# A nanobody against a PilZ domain-containing protein

The target, a PilZ domain-containing protein from Bacillaceae: MGDRRYKRNEAFRYDFGKPLNCEYRQIKVVHDNIEIKSAPNAGEILNISPNGLQLSSEKGNRNLKNGEKVEFTFTLATEPFVMIGEVVWEKNEFHSTLYGVKFLTLGMEKAIVDDLKKFAKNQLKK

The starting nanobody (VHH): EVQLLESGGGLVQPGGSLRLSCAASGRTFGIQAMGWFRQAPGKGREFVATIMIILELEYYGDSVKGRFTISRDNSKNTAYLQMNSLRAEDTAVYYCAAATSNGDSIRSESYYDYWGQGTQVTVSS

Predicted structure:
Amino acid sequence: MGDRRYKRNEAFRYDFGKPLNCEYRQIKVVHDNIEIKSAPNAGEILNISPNGLQLSSEKGNRNLKNGEKVEFTFTLATEPFVMIGEVVWEKNEFHSTLYGVKFLTLGMEKAIVDDLKKFAKNQLKK
Amino acid sequence: EVQLLESGGGLVQPGGSLRLSCAASGRTFGIQAMGWFRQAPGKGREFVATIMIILELEYYGDSVKGRFTISRDNSKNTAYLQMNSLRAEDTAVYYCAAATSNGDSIRSESYYDYWGQGTQVTVSS
Repeated sequence: MGDRRYKRNEAFRYDFGKPLNCEYRQIKVVHDNIEIKSAPNAGEILNISPNGLQLSSEKGNRNLKNGEKVEFTFTLATEPFVMIGEVVWEKNEFHSTLYGVKFLTLGMEKAIVDDLKKFAKNQLKK
Repeated sequence: EVQLLESGGGLVQPGGSLRLSCAASGRTFGIQAMGWFRQAPGKGREFVATIMIILELEYYGDSVKGRFTISRDNSKNTAYLQMNSLRAEDTAVYYCAAATSNGDSIRSESYYDYWGQGTQVTVSS
């Protein structure tokens, strides 16, 4: 939707044949500009790049809004990633809502690509 | 948009070798995987091999593993399939395919966005 120079049009993207389970937490500002995290919500990552991901969340979970900060926890091949992202678009589906997310956490591009390589190699052994 | 052109097919004796090329042209910056499928008479398309460009992973169908090698020339947007120890069962039309993403379903023909016209490989005495 909103077009920034490097959003969902990145050169590299990995599509999960079976969506990748994740947890996500909304980040809100409360009194005195303190940020707190919501309880974890279960979600599924449909695809990922070094700069973002596409999240699927079941109807019934609290809807995310464009511009909202969200913390994602997921594991590819080795150790868990904890990434902060910003919702940049949403699309309602019959049983779920899809969200495009841009990562705000910097410097993780190589780590994501490296772990995706391990993940992809392991998946193809099956 | 993207055009794929296969070359290198032909007639070869069992045990022989052949090298297929697939040149990509057009808006190629979005291609993230290039691969080969084949279709023998009366059969569906069978996955042969794919190379994932960024992840630098090569994938082979079980029937060709150890005999075929996929490679890519980064400077020419060209993928190659080196076919060694050819058998009569390898006789097929070989199709180049390209995908704009990587993923677990790379062995499925529905994953690929672009297809070439095919080049015939015939293995016969």

The site joins a target loop, F12 to G17, with helical stretches around R8 and from V113 to L124. The binder's CDR3 runs along the loop, while CDR2 covers target F12 and the later helix. All structures and binding effects here come from computation, not measurement.

Numbering is sequential along each chain rather than by an antibody scheme. Replacements are always in the binder, and each mutant is compared with the parent sequence, the best design so far.

## CDR3 along the target loop

Problem: Is predicted binding lower or higher after D104→N in CDR3?

Solution: Much lower. Binder D104 hydrogen-bonds to target Y14 and the backbone of D15 and G17, but the mutant has no reliable docked position. The old contacts do not explain why so modest a change costs so much.

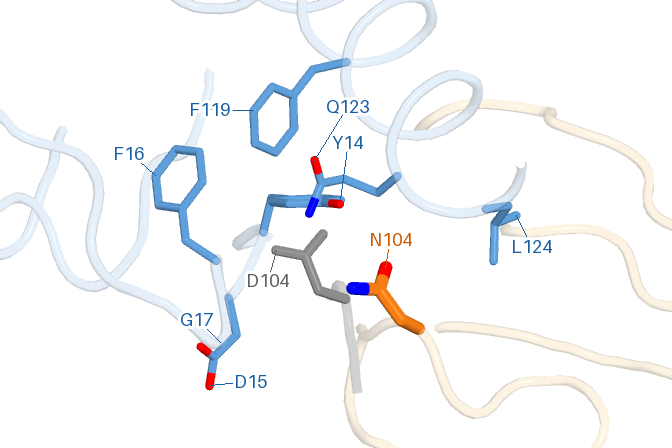
D104→N near target Y14, D15 and G17, with the old side chain gray, the new one orange and target residues blue. Dashes in these pictures mark polar contacts in a single prediction; the text counts only contacts that most of the models share.

Problem: Can Y59→K + N102→D + D104→L be regarded as beneficial in the model?

Solution: No, it is strongly detrimental, and docking becomes uncertain. In the parent, CDR2's Y59 rests on target L124, while binder N102 and D104 hydrogen-bond along the target loop. No single replacement can be blamed.

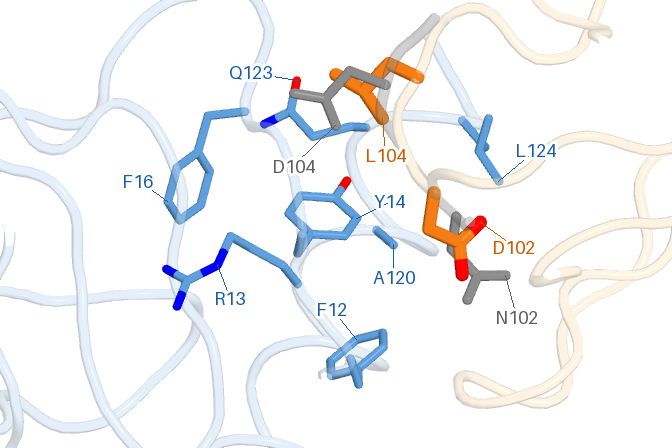
D104→L and N102→D near target R13, Y14 and Q123.

Problem: Is predicted binding preserved in the N102→A mutant?

Solution: Preserved and improved, so this becomes the parent sequence. Alanine keeps the backbone-to-backbone hydrogen bonds with target R13 and D15 and lies against F12 as well as Y14. A small nonpolar group seems to suit these aromatic rings. Binder L55 gains a backbone hydrogen bond to target K117, although binder Q32 and S101 lose theirs to the target backbone.

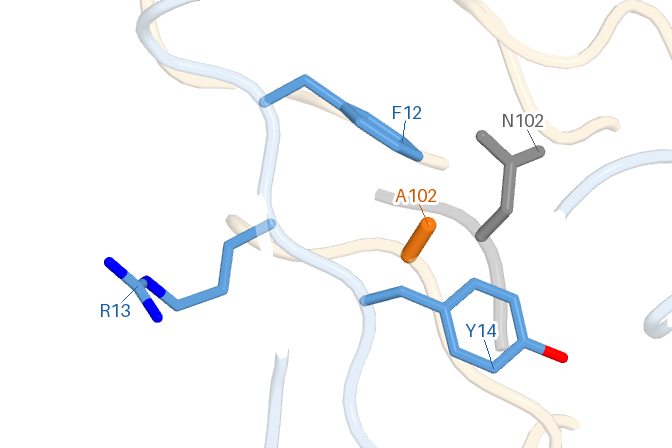
N102→A beside target F12, R13 and Y14.

Problem: Does G103→F in CDR3 make a better predicted binder?

Solution: No, a worse one. Glycine only grazes target Y14, D15 and L124. Phenylalanine presses against D15, but backbone hydrogen bonds from binder D104 to target D15 and binder L55 to target K117 disappear, suggesting that a side chain here disturbs the fit.

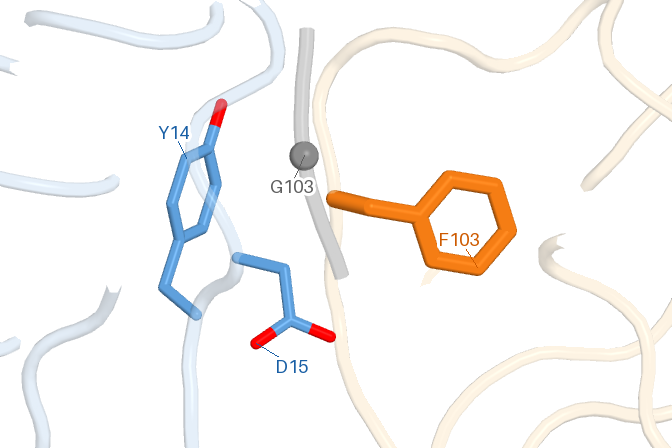
G103→F beside target Y14 and D15.

## The helix face and its neighbours

Problem: Is computed binding lower or higher after F29→Q + Y59→N + A102→W?

Solution: Much lower. Position 29, in CDR1, loses a faint contact with target R8, and position 59 loses the hydrogen bond that the parent's tyrosine now makes to the target A120 backbone. Tryptophan reaches target L124 but gives up F12 and the R13 backbone bond. Crowding at 102 is plausible, though not isolated.

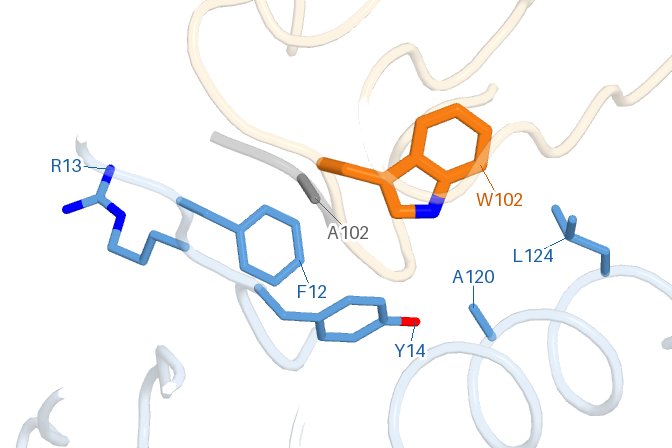
A102→W among target F12, R13, Y14 and L124.

Problem: Can Y59→D be regarded as beneficial for modelled engagement?

Solution: No, it is inconsequential, and the parent stays. Aspartate still contacts target L124 but loses the bond to A120, so that bond appears dispensable.

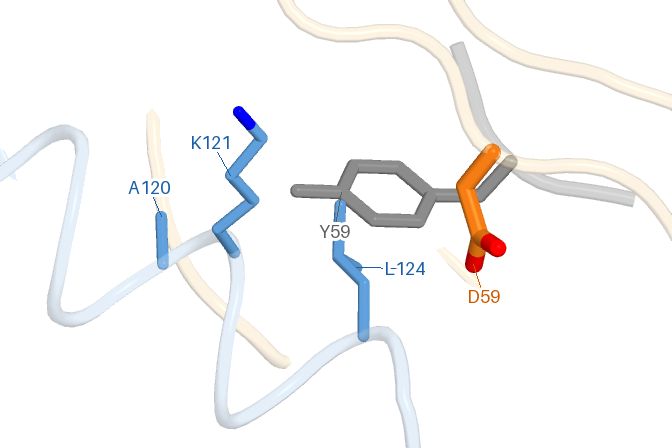
Y59→D near target A120, K121 and L124.

Problem: Is predicted binding preserved with Q32→W + L57→E + G103→L?

Solution: No, it is greatly reduced, with no dependable placement. In the parent, CDR1's Q32 rests on target F12, and CDR2's L57 on target K117, A120 and K121. Added bulk at 32 or 103, or lost nonpolar packing at 57, could each contribute.

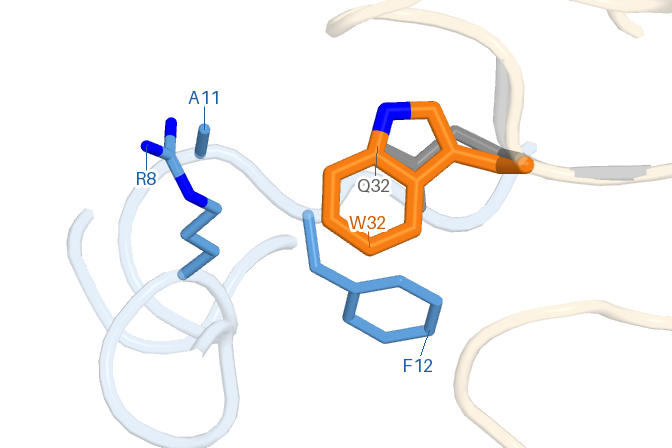
Q32→W, laid onto the parent's pose, near target R8, A11 and F12.

Problem: Does S101→Y in CDR3 make a better binder in the model?

Solution: No, a worse one. Serine hydrogen-bonds to target D15, whereas tyrosine merely leans on it. A small hydroxyl group probably suits that carboxylate better than a large ring does.

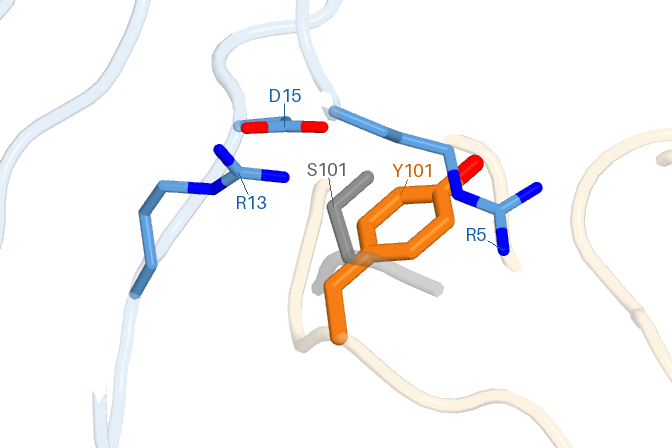
S101→Y near target R5, R13 and D15.

Problem: Is predicted binding lower or higher after L57→Y?

Solution: Much lower, and the mutant finds no convincing position. Leucine nestles against target A120, K117 and K121. The lysines' hydrocarbon stems offer a nonpolar surface that may fit a compact aliphatic group but not a rigid phenol.

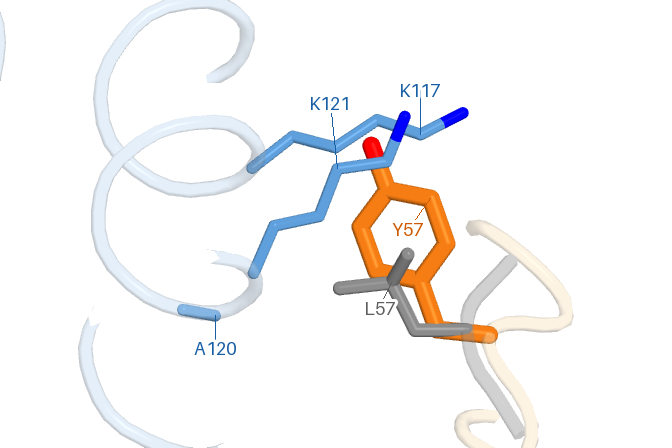
L57→Y, laid onto the parent's pose, against target K117, A120 and K121.

## The loop contacts and the rim

Problem: Can D104→I be regarded as beneficial for predicted binding?

Solution: No, it is strongly detrimental. Isoleucine contacts target Q123 and L124, abandoning aspartate's packing on Y14 and F16 and its bonds to the D15 and G17 backbone. Binder S101 also loses its bond to target D15. A small polar residue seems necessary to hold CDR3 against the loop.

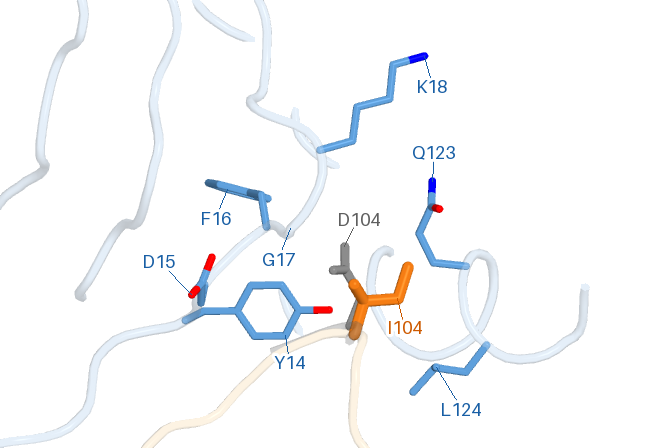
D104→I near target Y14, F16, Q123 and L124.

Problem: Is modelled binding preserved in the CDR2 mutant E56→G?

Solution: No, it is reduced. Glutamate only brushes target K117, and glycine makes no lasting contact. However, neighbouring binder L55 loses its packing on target L116 and its backbone bond to K117. Glycine may loosen CDR2, or an attraction to the lysine may be missed.

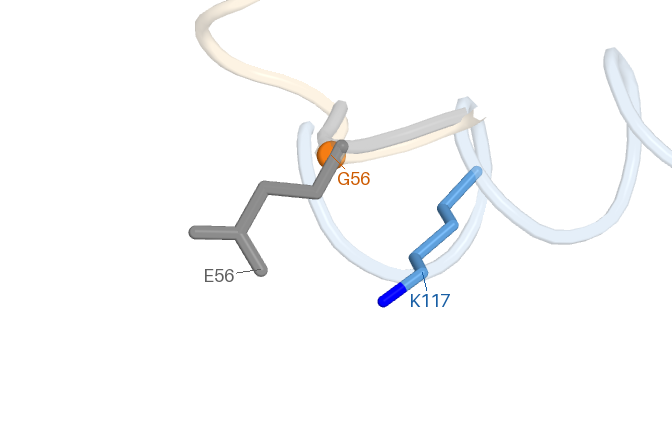
E56→G beside target K117.

Problem: Does F29→E make a better predicted binder?

Solution: No, it is about the same and is not kept. Phenylalanine hardly reaches target R8, and glutamate forms no stable contact despite its complementary charge.

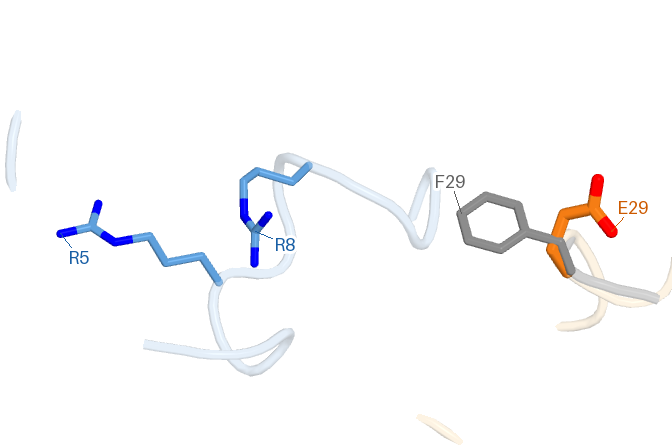
F29→E near target R5 and R8.

Problem: Is computed binding lower or higher after Y111→F in CDR3?

Solution: Higher, and this becomes the parent sequence. Tyrosine hydrogen-bonded to target D15 in the starting design but has no steady contact in the N102→A parent. Phenylalanine, lacking the hydroxyl, just skims D15, which is too little to explain the gain.

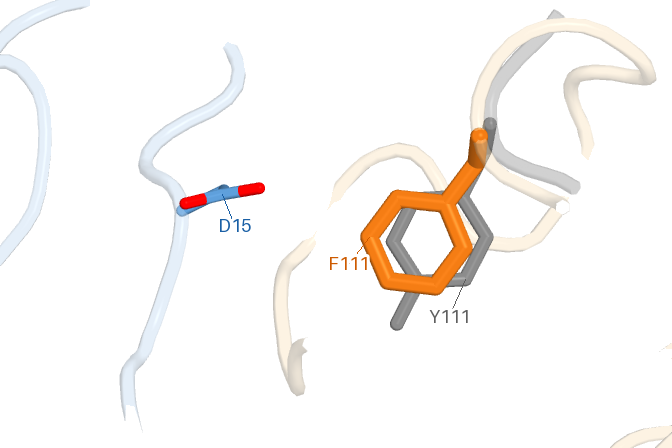
Y111→F near target D15.

Problem: Can D113→E in CDR3 be regarded as beneficial in the model?

Solution: No, it is inconsequential, and the parent stays. Neither acidic side chain makes a persistent contact with the target.

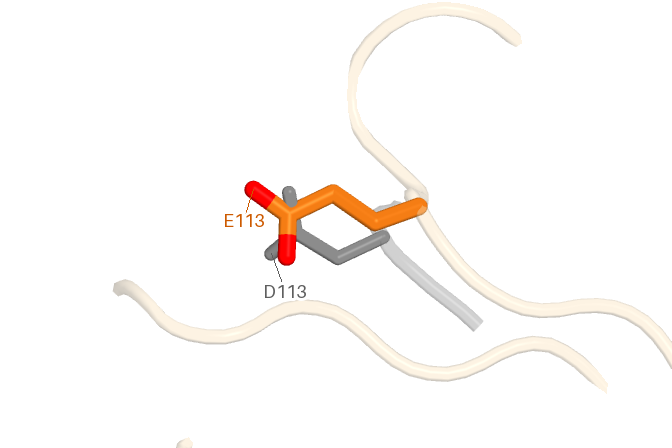
D113→E, with no target residue close enough to be drawn.

## CDR3 and the adjoining loops

Problem: Is predicted binding preserved with G103→V?

Solution: No, it is greatly reduced, and no trustworthy complex emerges. Glycine sits close to target Y14 and D15, between binder residues that pair with the target backbone. Valine does more harm than the larger phenylalanine, so backbone shape may matter as well as space.

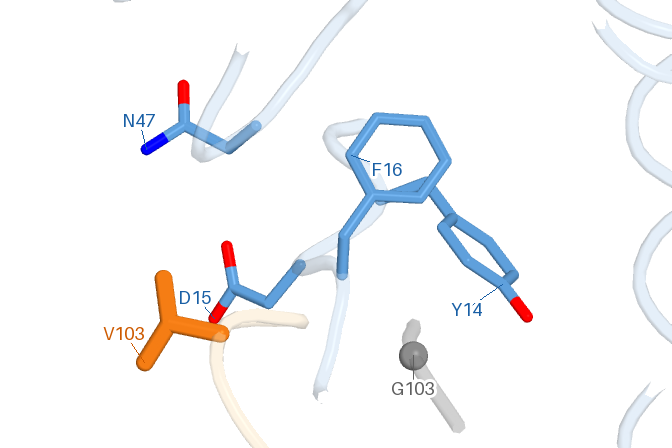
G103→V, laid onto the parent's pose, near target Y14, D15 and F16.

Problem: Does F29→D + Q32→L + Y59→I make a better modelled binder?

Solution: No, a far worse one, without a settled position. In this parent, binder F29 bonds through its backbone to target R8, binder Q32 rests on target F12, and binder Y59 meets target A120 and L124. Earlier tolerance at 29 and 59 casts suspicion on Q32→L, but those tests used different replacements.

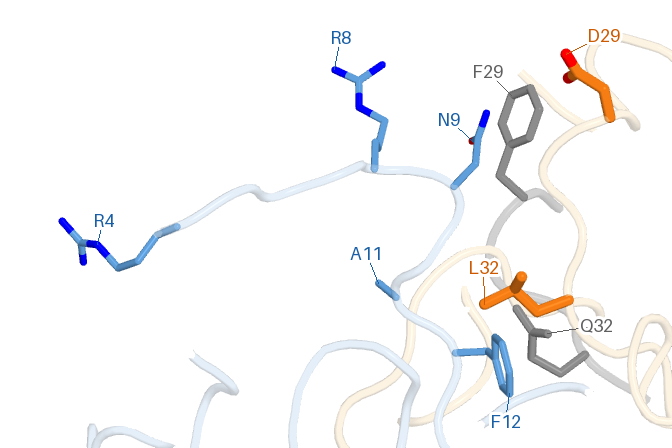
Q32→L and F29→D near target R8, A11 and F12.

Problem: Is predicted binding lower or higher after S101→N + A102→L + F111→S?

Solution: Much lower. Position 101 loses its hydrogen bond to target D15, and position 111 its light touch there. Leucine at 102 only grazes the loop, losing alanine's backbone pairing with target R13 and D15. CDR3 appears to lift away, though the responsibility cannot be divided.

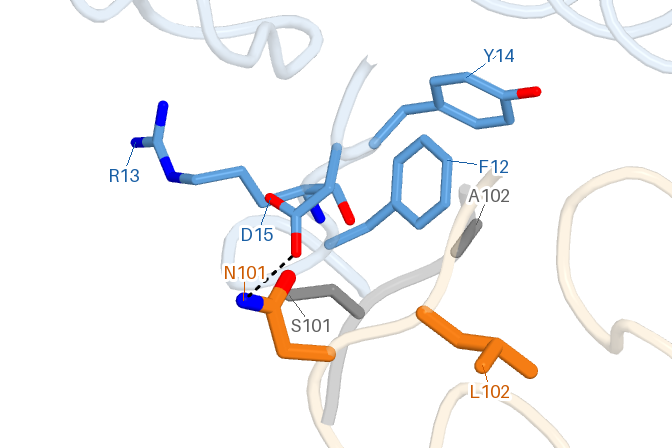
A102→L and S101→N along target F12, R13, Y14 and D15.

Problem: Can D104→N + E109→A + D113→E, all in CDR3, be regarded as beneficial for computed binding?

Solution: Yes, it is beneficial, and all three are kept. Asparagine retains the packing on target Y14, F16 and Q123 and the D15 backbone pairing. It adds a hydrogen bond to Y14 and bonds to the backbone of F16 instead of G17. Binder R107 gains a bond to the target L124 backbone, while binder S101 loses its bond to target D15. Positions 109 and 113 make no steady contact before or after.

D104→N alone was very harmful in the starting design, so its effect evidently depends on the surrounding sequence. No single replacement can take the credit.

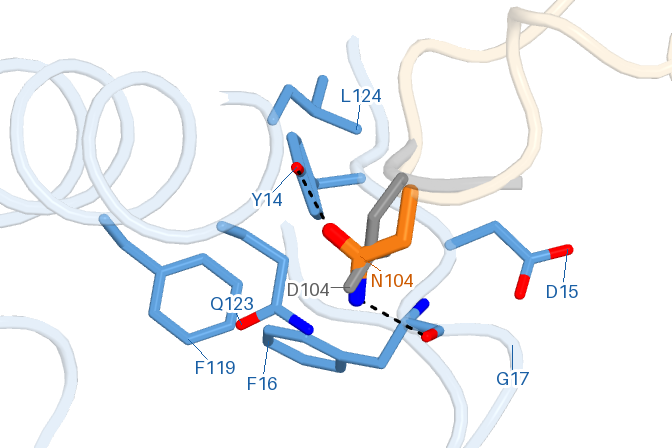
D104→N among target Y14, D15, F16 and Q123.

## What this target wants

The best design carries N102→A + D104→N + E109→A + Y111→F + D113→E. It is predicted to bind far better than the starting nanobody, with a confidently modelled interface.

Final sequence: EVQLLESGGGLVQPGGSLRLSCAASGRTFGIQAMGWFRQAPGKGREFVATIMIILELEYYGDSVKGRFTISRDNSKNTAYLQMNSLRAEDTAVYYCAAATSAGNSIRSASFYEYWGQGTQVTVSS

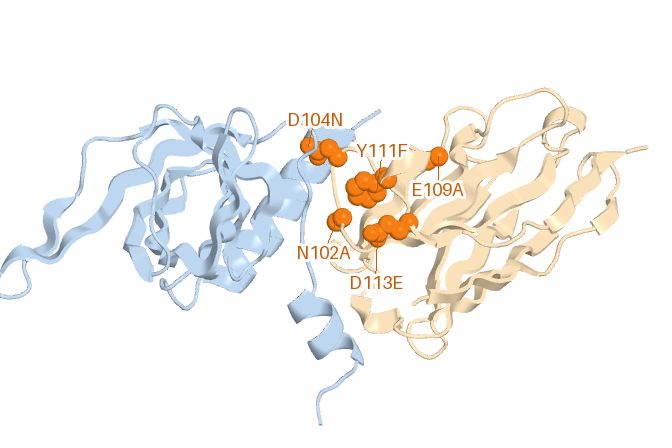
The whole final complex, with the target pale blue, the binder pale orange and side chains that differ from the start as orange spheres.

The predictions favor a CDR3 that pairs backbone to backbone with target R13 and D15. That means serine at binder position 101, alanine at 102 against target F12 and Y14, glycine at 103, and a small polar residue at 104: aspartate or, in the final context, asparagine. Phenylalanine is preferred to tyrosine at 111.

In CDR2, the modelled interface rests on aliphatic side chains, with binder I54 and L55 covering target F12, and binder L55 and L57 lying along the helix at target K117. Glutamate is favored over glycine at 56. In the final model, CDR1 hydrogen-bonds to target R8 and packs binder Q32 against target F12. Positions 29, 59 and 113 each tolerate the acidic replacement tried alone.

The predictions argue against bulk at binder positions 101 to 103, hydrophobic side chains at 104 and an aromatic ring at 57, with the evidence against bulk at 102 coming only from combined replacements.